The target was the ABC transporter domain of the spermidine/putrescine import ATP-binding protein PotA from Pseudomonas fluorescens.

Target sequence: VSIRSVRKVYGDPHSGPVALKNIDLDIRDNEFFTLLGPSGCGKTTLLRMIAGFEFPTQGEILLYGENIADRPPFERPVNTVFQHYALFPHMTLAENLAFGLESRPMGQVLSKAQIDERVREMLALVQMERFAARKPNQLSGGQQQRIALARALAPHPKVLLLDEPLSALDLKLRQAMREELKAIQAKTGITFIFVTHDQEEALTLSDRIAVLSEGEVQQVGRPEEIYEQPRNRFVADFI

Starting minibinder sequence: EFEDEFEDFDVDQLMMLANQLARANAGNSKRVKRYFRRLNRARDRGTLSVAYVRRILRRFDRLRRDAD

In silico complex, binder last:
């Protein structure tokens, strides 16, 4: 994913609030990349624009060399896991996972057997096989998070966006889920873009980190580089 | 009722579910794309609301059911 001179202004482009000033960022294929920063830094706005839920005021968003900035989210090879899960409450877990796979467009219709196999595969990936018939309200927060992740992975996206996905979990469960997220990214080879304000999550999970503040990128680097060689006082103080 | 099930969902949760329903409505992709452009325009103008996204979700669900 390549972010090229992206600016976001809400409302009037000349006088409205500026969420992103001028962002240039390269996220590599098969990378666990983290956007780290305080509330209001622009990290969630940038995530929404990669997903297609917001459009840039200026600039381009390239995926595999193709500008996707004007495509709706359902036309992008990108899925999102939000901080609060968004499962269909009246469907079982198996039904939630199957829902997006039952698409009929473009000659990519999966058979029922193929859908069932993929659903089983995804439940196994997140260790939830025994809960296939349950509904979301019968799950703990950690279990709901695993299913949200499985649903987002099921259609084979090129990029997975994760918006503070661990923030609702207790400390011990966060540690276990961090290790699982890292293992899943390695196993699938999918590019993960992880948004957080938690420095420990960024430093432990990431291949590289972009530290954002006030709509600008402050530094990009590996965790050890960000921690040991901060580029400026903001990064040094924030970390 | 369909809308009652999403009573506590915020705008981002509803938009994500709308995207899931949009993928299920691939046979109506031009109409669904037009609705998403309207939603994005509403967000830019500050007029995007939970109530508005719920109406679009209902519309997408109806389109899906009618195609089946």
């Amino acid at each position: 994913v390549s972010i090229r001179s992206v600016r976001k202004v809400y409302g009037d482009p000349h006088s409205g609030p500026v969420a992103l000033k001028n962002i240039d960022l390269d996220i590599r294929d098969n990378e666990f990349f983290t956007l780290l920063g305080p509330s209001g830094c622009g990290k969630t706005t940038l995530l929404r624009m990669i997903a297609g839920f917001e459009f840039p005021t200026q600039g381009e968003i390239l995926l595999y060399g193709e500008n996707i900035a004007d495509r709706p989210p359902f036309e992008r090879p990108v899925n999102t896991v939000f901080q609060h899960y968004a499962l269909f409450p009246h469907m079982t877990l198996a039904e939630n996972l199957a829902f997006g796979l039952e698409s009929r467009p473009m000659g990519q219709v999966l058979s029922k057997a193929q859908i069932d196999e993929r659903v089983r595969e995804m439940l196994a990936l997140v260790q939830m096989e025994r809960f296939a018939a349950r509904k979301p309200n019968q799950l703990s927060g950690g279990q709901q998070q695993r299913i949200a992740l499985a649903r987002a992975l099921a259609p084979h996206p090129k990029v997975l966006l994760l918006d503070e996905p661990l923030s609702a979990l207790d400390l011990k469960l966060r540690q276990a889920m961090r290790e699982e997220l890292k293992a899943i990214q390695a196993k699938t080879g999918i590019t993960f873009i992880f948004v957080t304000h938690d420095q420990e999550e960024a430093l432990t999970l990431s291949d590289r980190i972009a530290v954002l503040s006030e709509g600008e990128v402050q530094q990009v680097g590996r965790p050890e580089e960000i921690y040991e060689q901060p580029r400026n006082r903001f990064v040094a103080d924030f970390i | 009722e369909f809308e009652d099930e999403f009573e506590d969902f915020d705008v981002d949760q509803l938009m994500m579910l709308a995207n899931q329903l949009a993928r299920a409505n691939a046979g109506n992709s031009k109409r669904v794309k037009r609705y998403f452009r309207r939603l994005n325009r509403a967000r830019d103008r500050g007029t995007l609301s939970v109530a508005y996204v719920r109406r679009i979700l209902r519309r997408f669900d109806r389109l899906r059911r009618d195609a089946d």

None of these binders was made or assayed; all structures and outcomes are computed predictions.

## Mutant 1: Ala24Gln/Val32Arg/Asp44Ser

Binder Ala24 in helix 2 touched target Phe99. In helix 3, Val32 touched target Phe74 and Asp44 formed a salt bridge with target Lys8. Introducing Ala24Gln/Val32Arg/Asp44Ser improved predicted binding, and the mutant became the current lead. Gln24 added a hydrogen bond to the Phe99 backbone, Arg32 still lay against Phe74, and Ser44 hydrogen-bonded to Lys8. The added backbone bond may have helped, but no substitution was isolated.

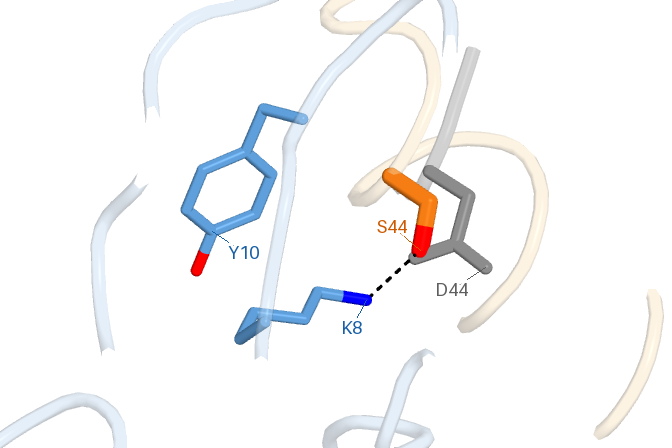
Asp44Ser near target Lys8 and Tyr10, with the old side chain gray, the new one orange and target residues blue. Here and below, any dashes link polar atoms that lie close in one sampled model; the text counts only contacts that most of the models share.

## Mutant 2: Glu5Ile/Ala22Met

Binder Glu5 in helix 1 hydrogen-bonded to target His90, and Ala22 in helix 2 touched target Phe74. With Glu5Ile/Ala22Met in place, the binder underperformed the current lead in the prediction. Ile5 contacted target Pro89 and His90 without the hydrogen bond, and Met22 stayed on Phe74. Binder contacts with target Phe53, Phe55 and Pro72 were lost, possibly because the larger methionine disturbed nearby packing.

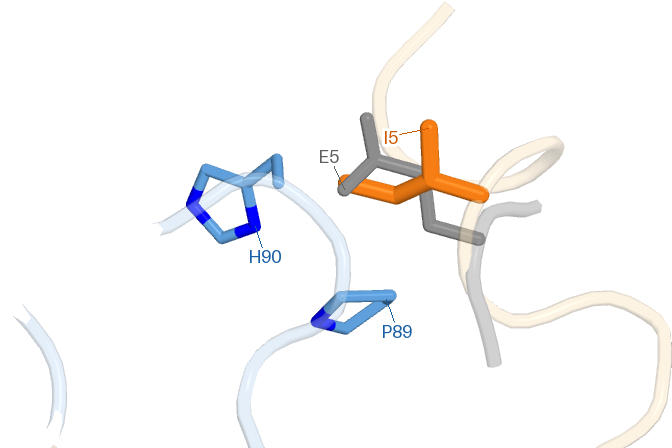
Glu5Ile beside target Pro89 and His90.

## Mutant 3: Arg23Met/Asn25Tyr

Binder Arg23 in helix 2 lay against target Phe74 and hydrogen-bonded to Asn79 and the backbones of Pro73, Arg76 and Val78. Binder loop residue Asn25 had no stable contact. Computationally, the Arg23Met/Asn25Tyr mutant bound comparably to the current lead, which was retained. Met23 kept only the Phe74 contact, and Tyr25 did not engage the target. The arginine's hydrogen bonds may have added little net benefit, since forming them requires shedding water.

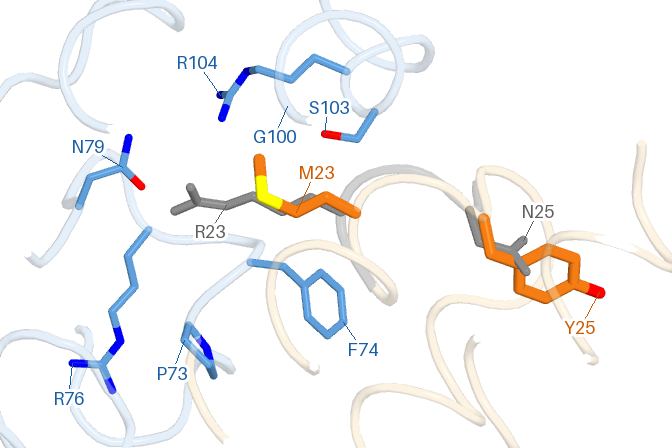
Arg23Met/Asn25Tyr near target Pro73, Phe74, Arg76, Asn79 and Ser103.

## Mutant 4: Phe9Leu

Binder Phe9, in the loop after helix 1, rested on target Ala86 and Pro89. When modeled, Phe9Leu appeared to impair binding severely. Leu9 only grazed Pro89, while binder Phe6 and Gln13 also lost contacts with this target loop. The broad aromatic ring probably supplied reach and support that leucine could not.

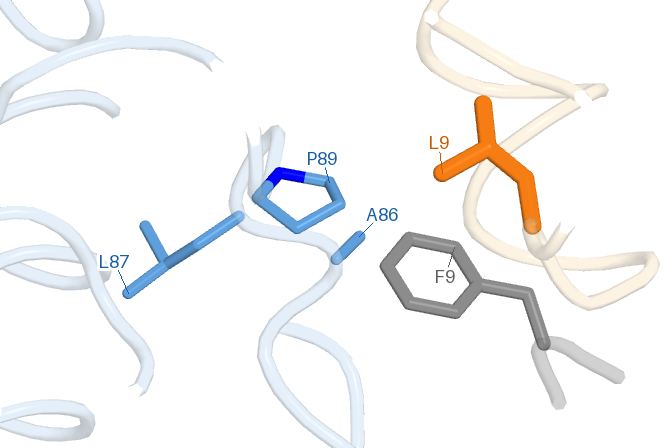
Phe9Leu near target Ala86, Leu87 and Pro89.

## Mutant 5: Met16Val

Binder Met16 in helix 2 contacted target Phe82 and Ala86. The Met16Val mutant was predicted to bind more tightly and became the current lead. Val16 kept both partners, so the contacts alone did not explain the gain. A compact side chain may have filled this nonpolar site with less flexibility to lose on binding.

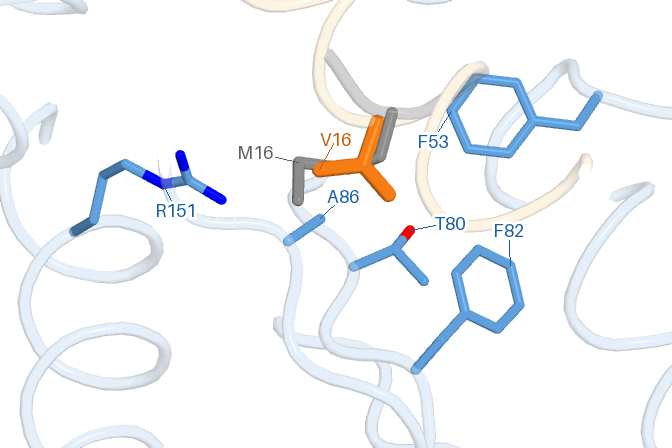
Met16Val among target Phe53, Thr80, Phe82, Ala86 and Arg151.

## Mutant 6: Arg32Phe/Lys33Phe/Arg43Glu

In binder helix 3, Arg32 touched target Phe74, while Lys33 touched target Pro72 and hydrogen-bonded to the Asp70 backbone. Binder Arg43 sat near the like-charged target Arg48, but also bonded to the Phe53 backbone and paired with Glu54. Introducing Arg32Phe/Lys33Phe/Arg43Glu caused a steep decline in predicted binding. No reliable binding mode emerged, leaving the cause uncertain. Glutamate could have relieved repulsion from Arg48 only to create it with Glu54.

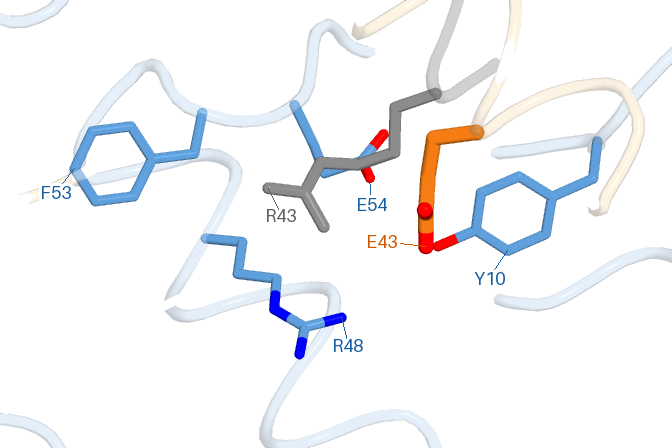
Arg43Glu near target Tyr10, Arg48, Phe53 and Glu54.

## Mutant 7: Asp12Glu/Arg41Tyr

Binder Asp12 in helix 2 formed a salt bridge with target Arg48 and touched Phe82, while Arg41 in helix 3 touched target Phe55. With Asp12Glu/Arg41Tyr in place, the binder was predicted to fall short of the current lead. Glu12 preserved both interactions, but Tyr41 had no lasting contact. Either the lost Phe55 contact or the longer, more flexible acid could have been responsible.

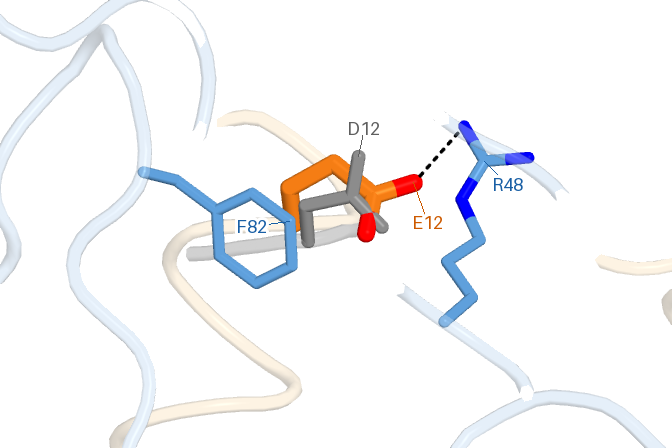
Asp12Glu beside target Arg48 and Phe82.

## Mutant 8: Asn40Tyr

Binder Asn40 in helix 3 hydrogen-bonded to the backbone of target Gly52 and fitted against Phe53, Glu54 and Phe55. Computationally, the Asn40Tyr mutant bound far less favorably than the current lead. Tyr40 reached toward target Pro72 and Pro73 and lost the hydrogen bond. Binder Arg41 and Ser44 also lost interactions, suggesting that the ring was too bulky here.

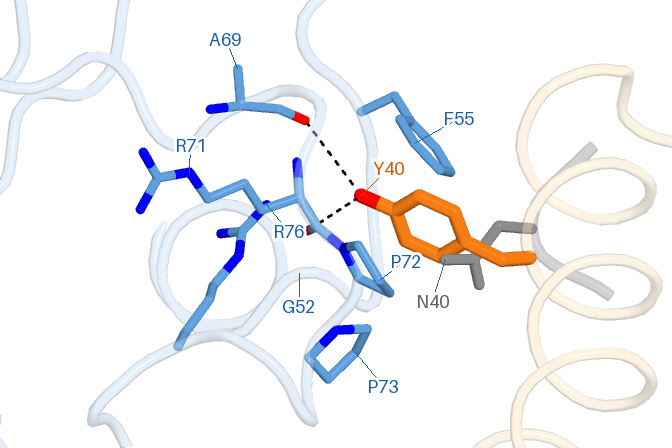
Asn40Tyr near target Gly52, Phe55, Pro72 and Pro73, with the old binder superimposed on the new pose.

## Mutant 9: Phe36Leu

Binder Phe36 in helix 3 lay against target Pro73 and Phe74. In the model, Phe36Leu appeared to weaken binding greatly. The binder could no longer be placed with confidence. Hydrophobicity alone was apparently insufficient, perhaps because a flat phenyl ring fits proline and aromatic surfaces better than branched leucine does.

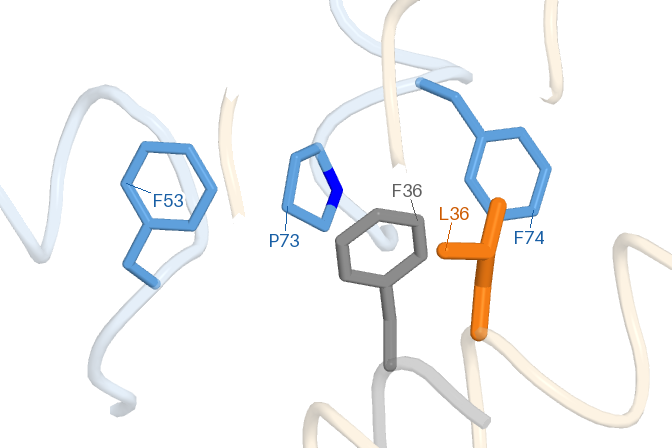
Phe36Leu near target Phe53, Pro73 and Phe74.

## Mutant 10: Asn19Val/Phe36Tyr/Arg41Tyr

Binder Asn19 in helix 2 touched target Phe53, Pro73 and Phe74 and hydrogen-bonded to the Phe74 backbone. Binder Phe36 shared Pro73 and Phe74, and Arg41 touched target Phe55. The Asn19Val/Phe36Tyr/Arg41Tyr mutant was predicted to bind much more loosely. Val19 kept the packing without the hydrogen bond, and Tyr41 disengaged. Tyr36 bonded to the backbone of target Gly52 while binder Asn40 lost that bond, suggesting competition, although the three effects could not be separated.

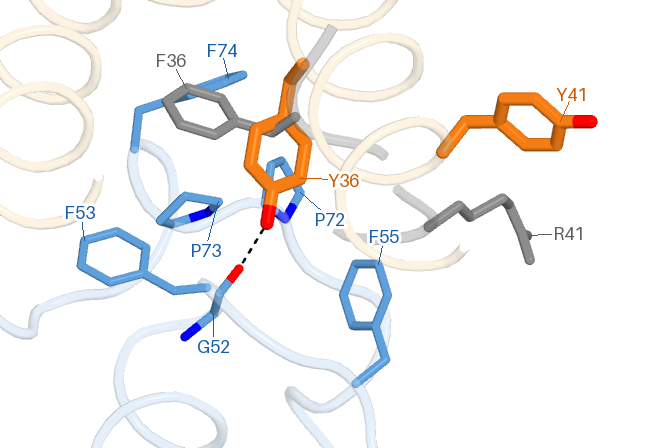
Phe36Tyr/Arg41Tyr near target Gly52, Phe53, Phe55, Pro73 and Phe74.

## Mutant 11: Arg37Tyr

Binder Arg37 in helix 3 contacted target Phe55. Introducing Arg37Tyr produced no appreciable shift in predicted binding, and the current lead was kept. Tyr37 also lay against Phe55, so either flat group, guanidinium or phenol, probably sufficed there.

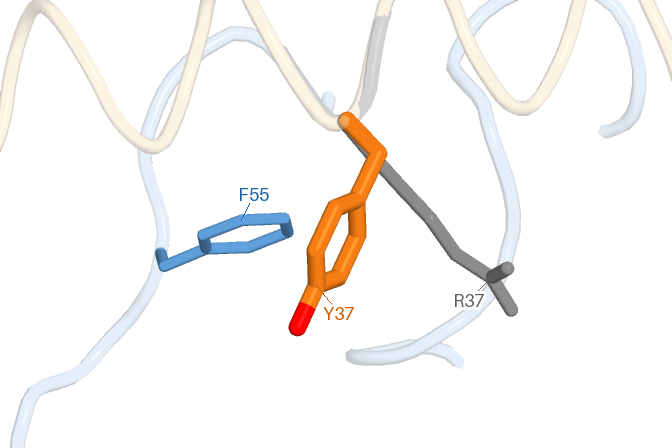
Arg37Tyr beside target Phe55.

## Mutant 12: Arg23Phe/Asn40Ala/Ser44Arg

Binder Arg23 touched target Phe74 and made its hydrogen-bond network, Asn40 bonded to the target Gly52 backbone, and Ser44 bonded to target Lys8. With Arg23Phe/Asn40Ala/Ser44Arg in place, the binder fell far below the current lead in the prediction. All those hydrogen bonds disappeared. Phe23 contacted target Phe74, Gly100 and Arg104, while Ala40 retained only Phe55. Because mutant 3 tolerated losing Arg23, the missing asparagine or a positive charge near Lys8 were plausible causes, though phenylalanine's bulk was not excluded.

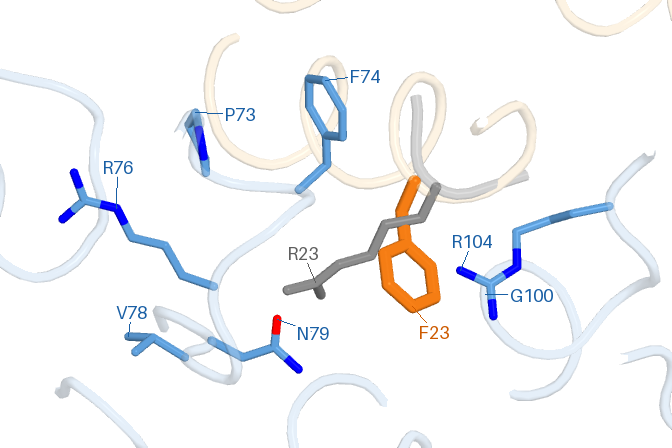
Arg23Phe near target Phe74, Arg76, Asn79, Gly100 and Arg104.

## Mutant 13: Glu5Leu/Gln20Asp

Binder Glu5 hydrogen-bonded to target His90, and Gln20 in helix 2 contacted target Phe88 and Phe99. Computationally, the Glu5Leu/Gln20Asp mutant bound more favorably, and it became the current lead. Leu5 touched His90 without the hydrogen bond. Asp20 kept both aromatic contacts and added a salt bridge to target Arg151. That charge pair was a likely contributor, but neither substitution was modeled alone.

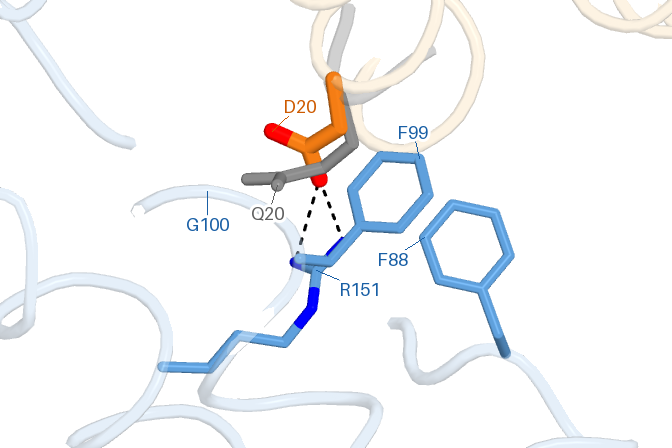
Gln20Asp among target Phe88, Phe99, Gly100 and Arg151.

## Mutant 14: Asn40Tyr

In the new lead, binder Asn40 still bonded to the target Gly52 backbone and touched Phe53, Glu54 and Phe55. Modeled in this background, Asn40Tyr appeared to impair binding sharply. Tyr40 did bond to Gly52 this time, but binder Arg37 and Arg41 left Phe55, and Ser29 left target Phe74. With mutant 8, this pointed to excess bulk more than to a missing hydrogen bond.

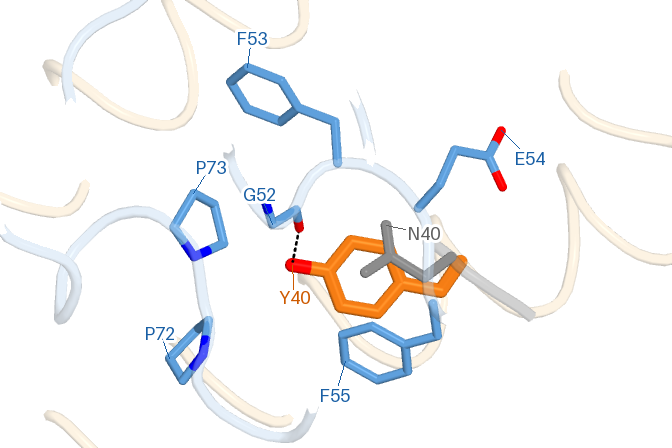
Asn40Tyr near target Gly52, Phe53, Glu54 and Phe55.

## Mutant 15: Asp12Tyr

Binder Asp12 paired with target Arg48 and touched Phe82. The Asp12Tyr mutant was predicted to bind far more loosely than the current lead. Tyr12 lay against target Arg48 and Phe53 without a salt bridge. The binder shifted, and its Asp10 and Gln13 lost contact with target His84. Lost charge and added bulk probably both contributed.

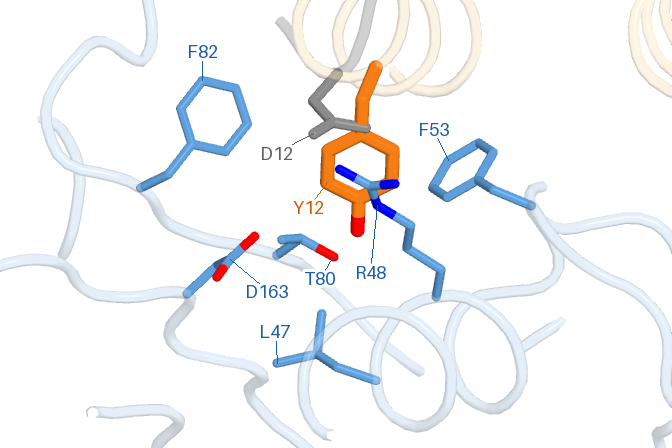
Asp12Tyr near target Arg48, Phe53, Phe82 and Asp163.

## Mutant 16: Asp12Ser

This substitution also replaced binder Asp12, the partner of target Arg48 and Phe82. Introducing Asp12Ser lowered predicted binding, though less drastically than tyrosine had. Ser12 kept the Phe82 contact but lost the salt bridge. The comparison suggested that the negative charge mattered and that a large ring carried a further penalty.

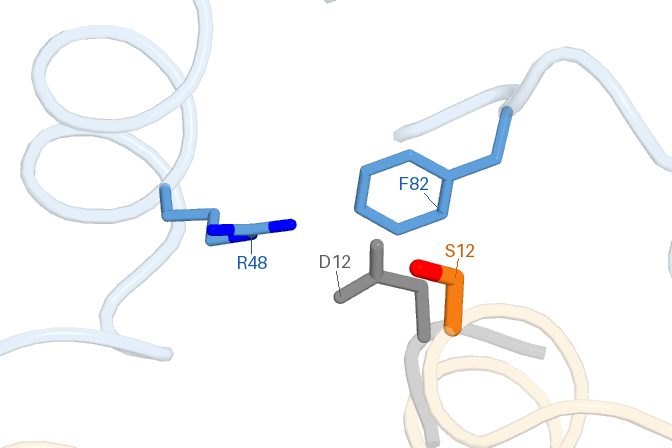
Asp12Ser beside target Arg48 and Phe82.

## Mutant 17: Ala22Leu/Arg23Ala/Phe36Glu

Binder Ala22, Arg23 and Phe36 all touched target Phe74, and Arg23 also hydrogen-bonded to target Asn79 and nearby backbone. With Ala22Leu/Arg23Ala/Phe36Glu in place, the binder was predicted to perform far worse than the current lead. No dependable pose was found. Given mutant 9, replacing Phe36 with a charged residue on this nonpolar surface might have been enough, though the other substitutions could have contributed.

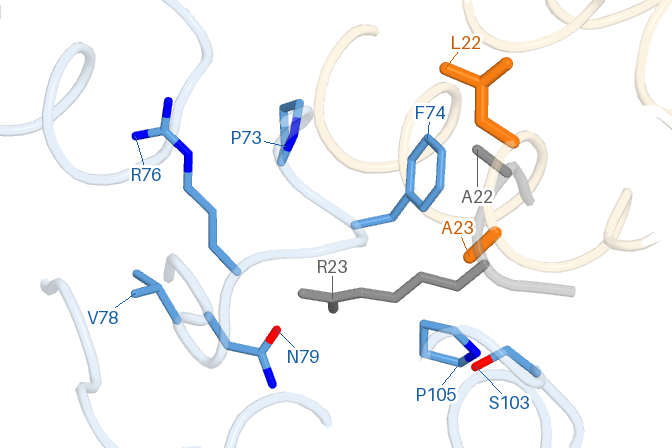
Ala22Leu/Arg23Ala near target Pro73, Phe74, Arg76, Asn79 and Pro105.

## Final design and target preferences

Mutant 13 was the best overall, carrying Glu5Leu/Met16Val/Gln20Asp/Ala24Gln/Val32Arg/Asp44Ser. It was predicted to bind far better than the starting design, with a confidently modeled interface.

Final sequence: EFEDLFEDFDVDQLMVLANDLARQNAGNSKRRKRYFRRLNRARSRGTLSVAYVRRILRRFDRLRRDAD

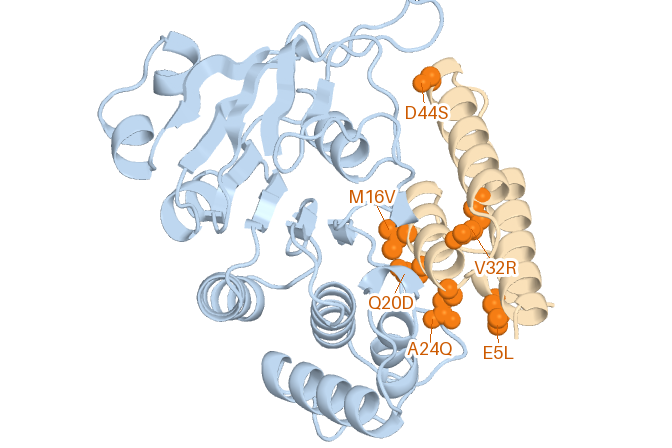
The final complex, with the target pale blue, the binder pale orange and side chains that differ from the start as orange spheres.

The predictions favored phenylalanine at binder position 9, against target Pro89, and at 36, against target Pro73 and Phe74. They also favored compact valine at 16 against target Phe82 and Ala86, aspartate at 12 opposite target Arg48, and asparagine at 40 beside the target Gly52 backbone. Aspartate at 20, paired with target Arg151, was supported only in combination, as were binder Leu5, Gln24, Arg32 and Ser44. Binder position 37 tolerated tyrosine, and 23 tolerated methionine alongside Asn25Tyr.

The predictions disfavored leucine in place of either anchoring phenylalanine, tyrosine at binder position 12 or 40, and loss of the charge at 12. Mutants that enlarged Ala22 or placed tyrosine at 41 also fared worse, although those substitutions were never isolated.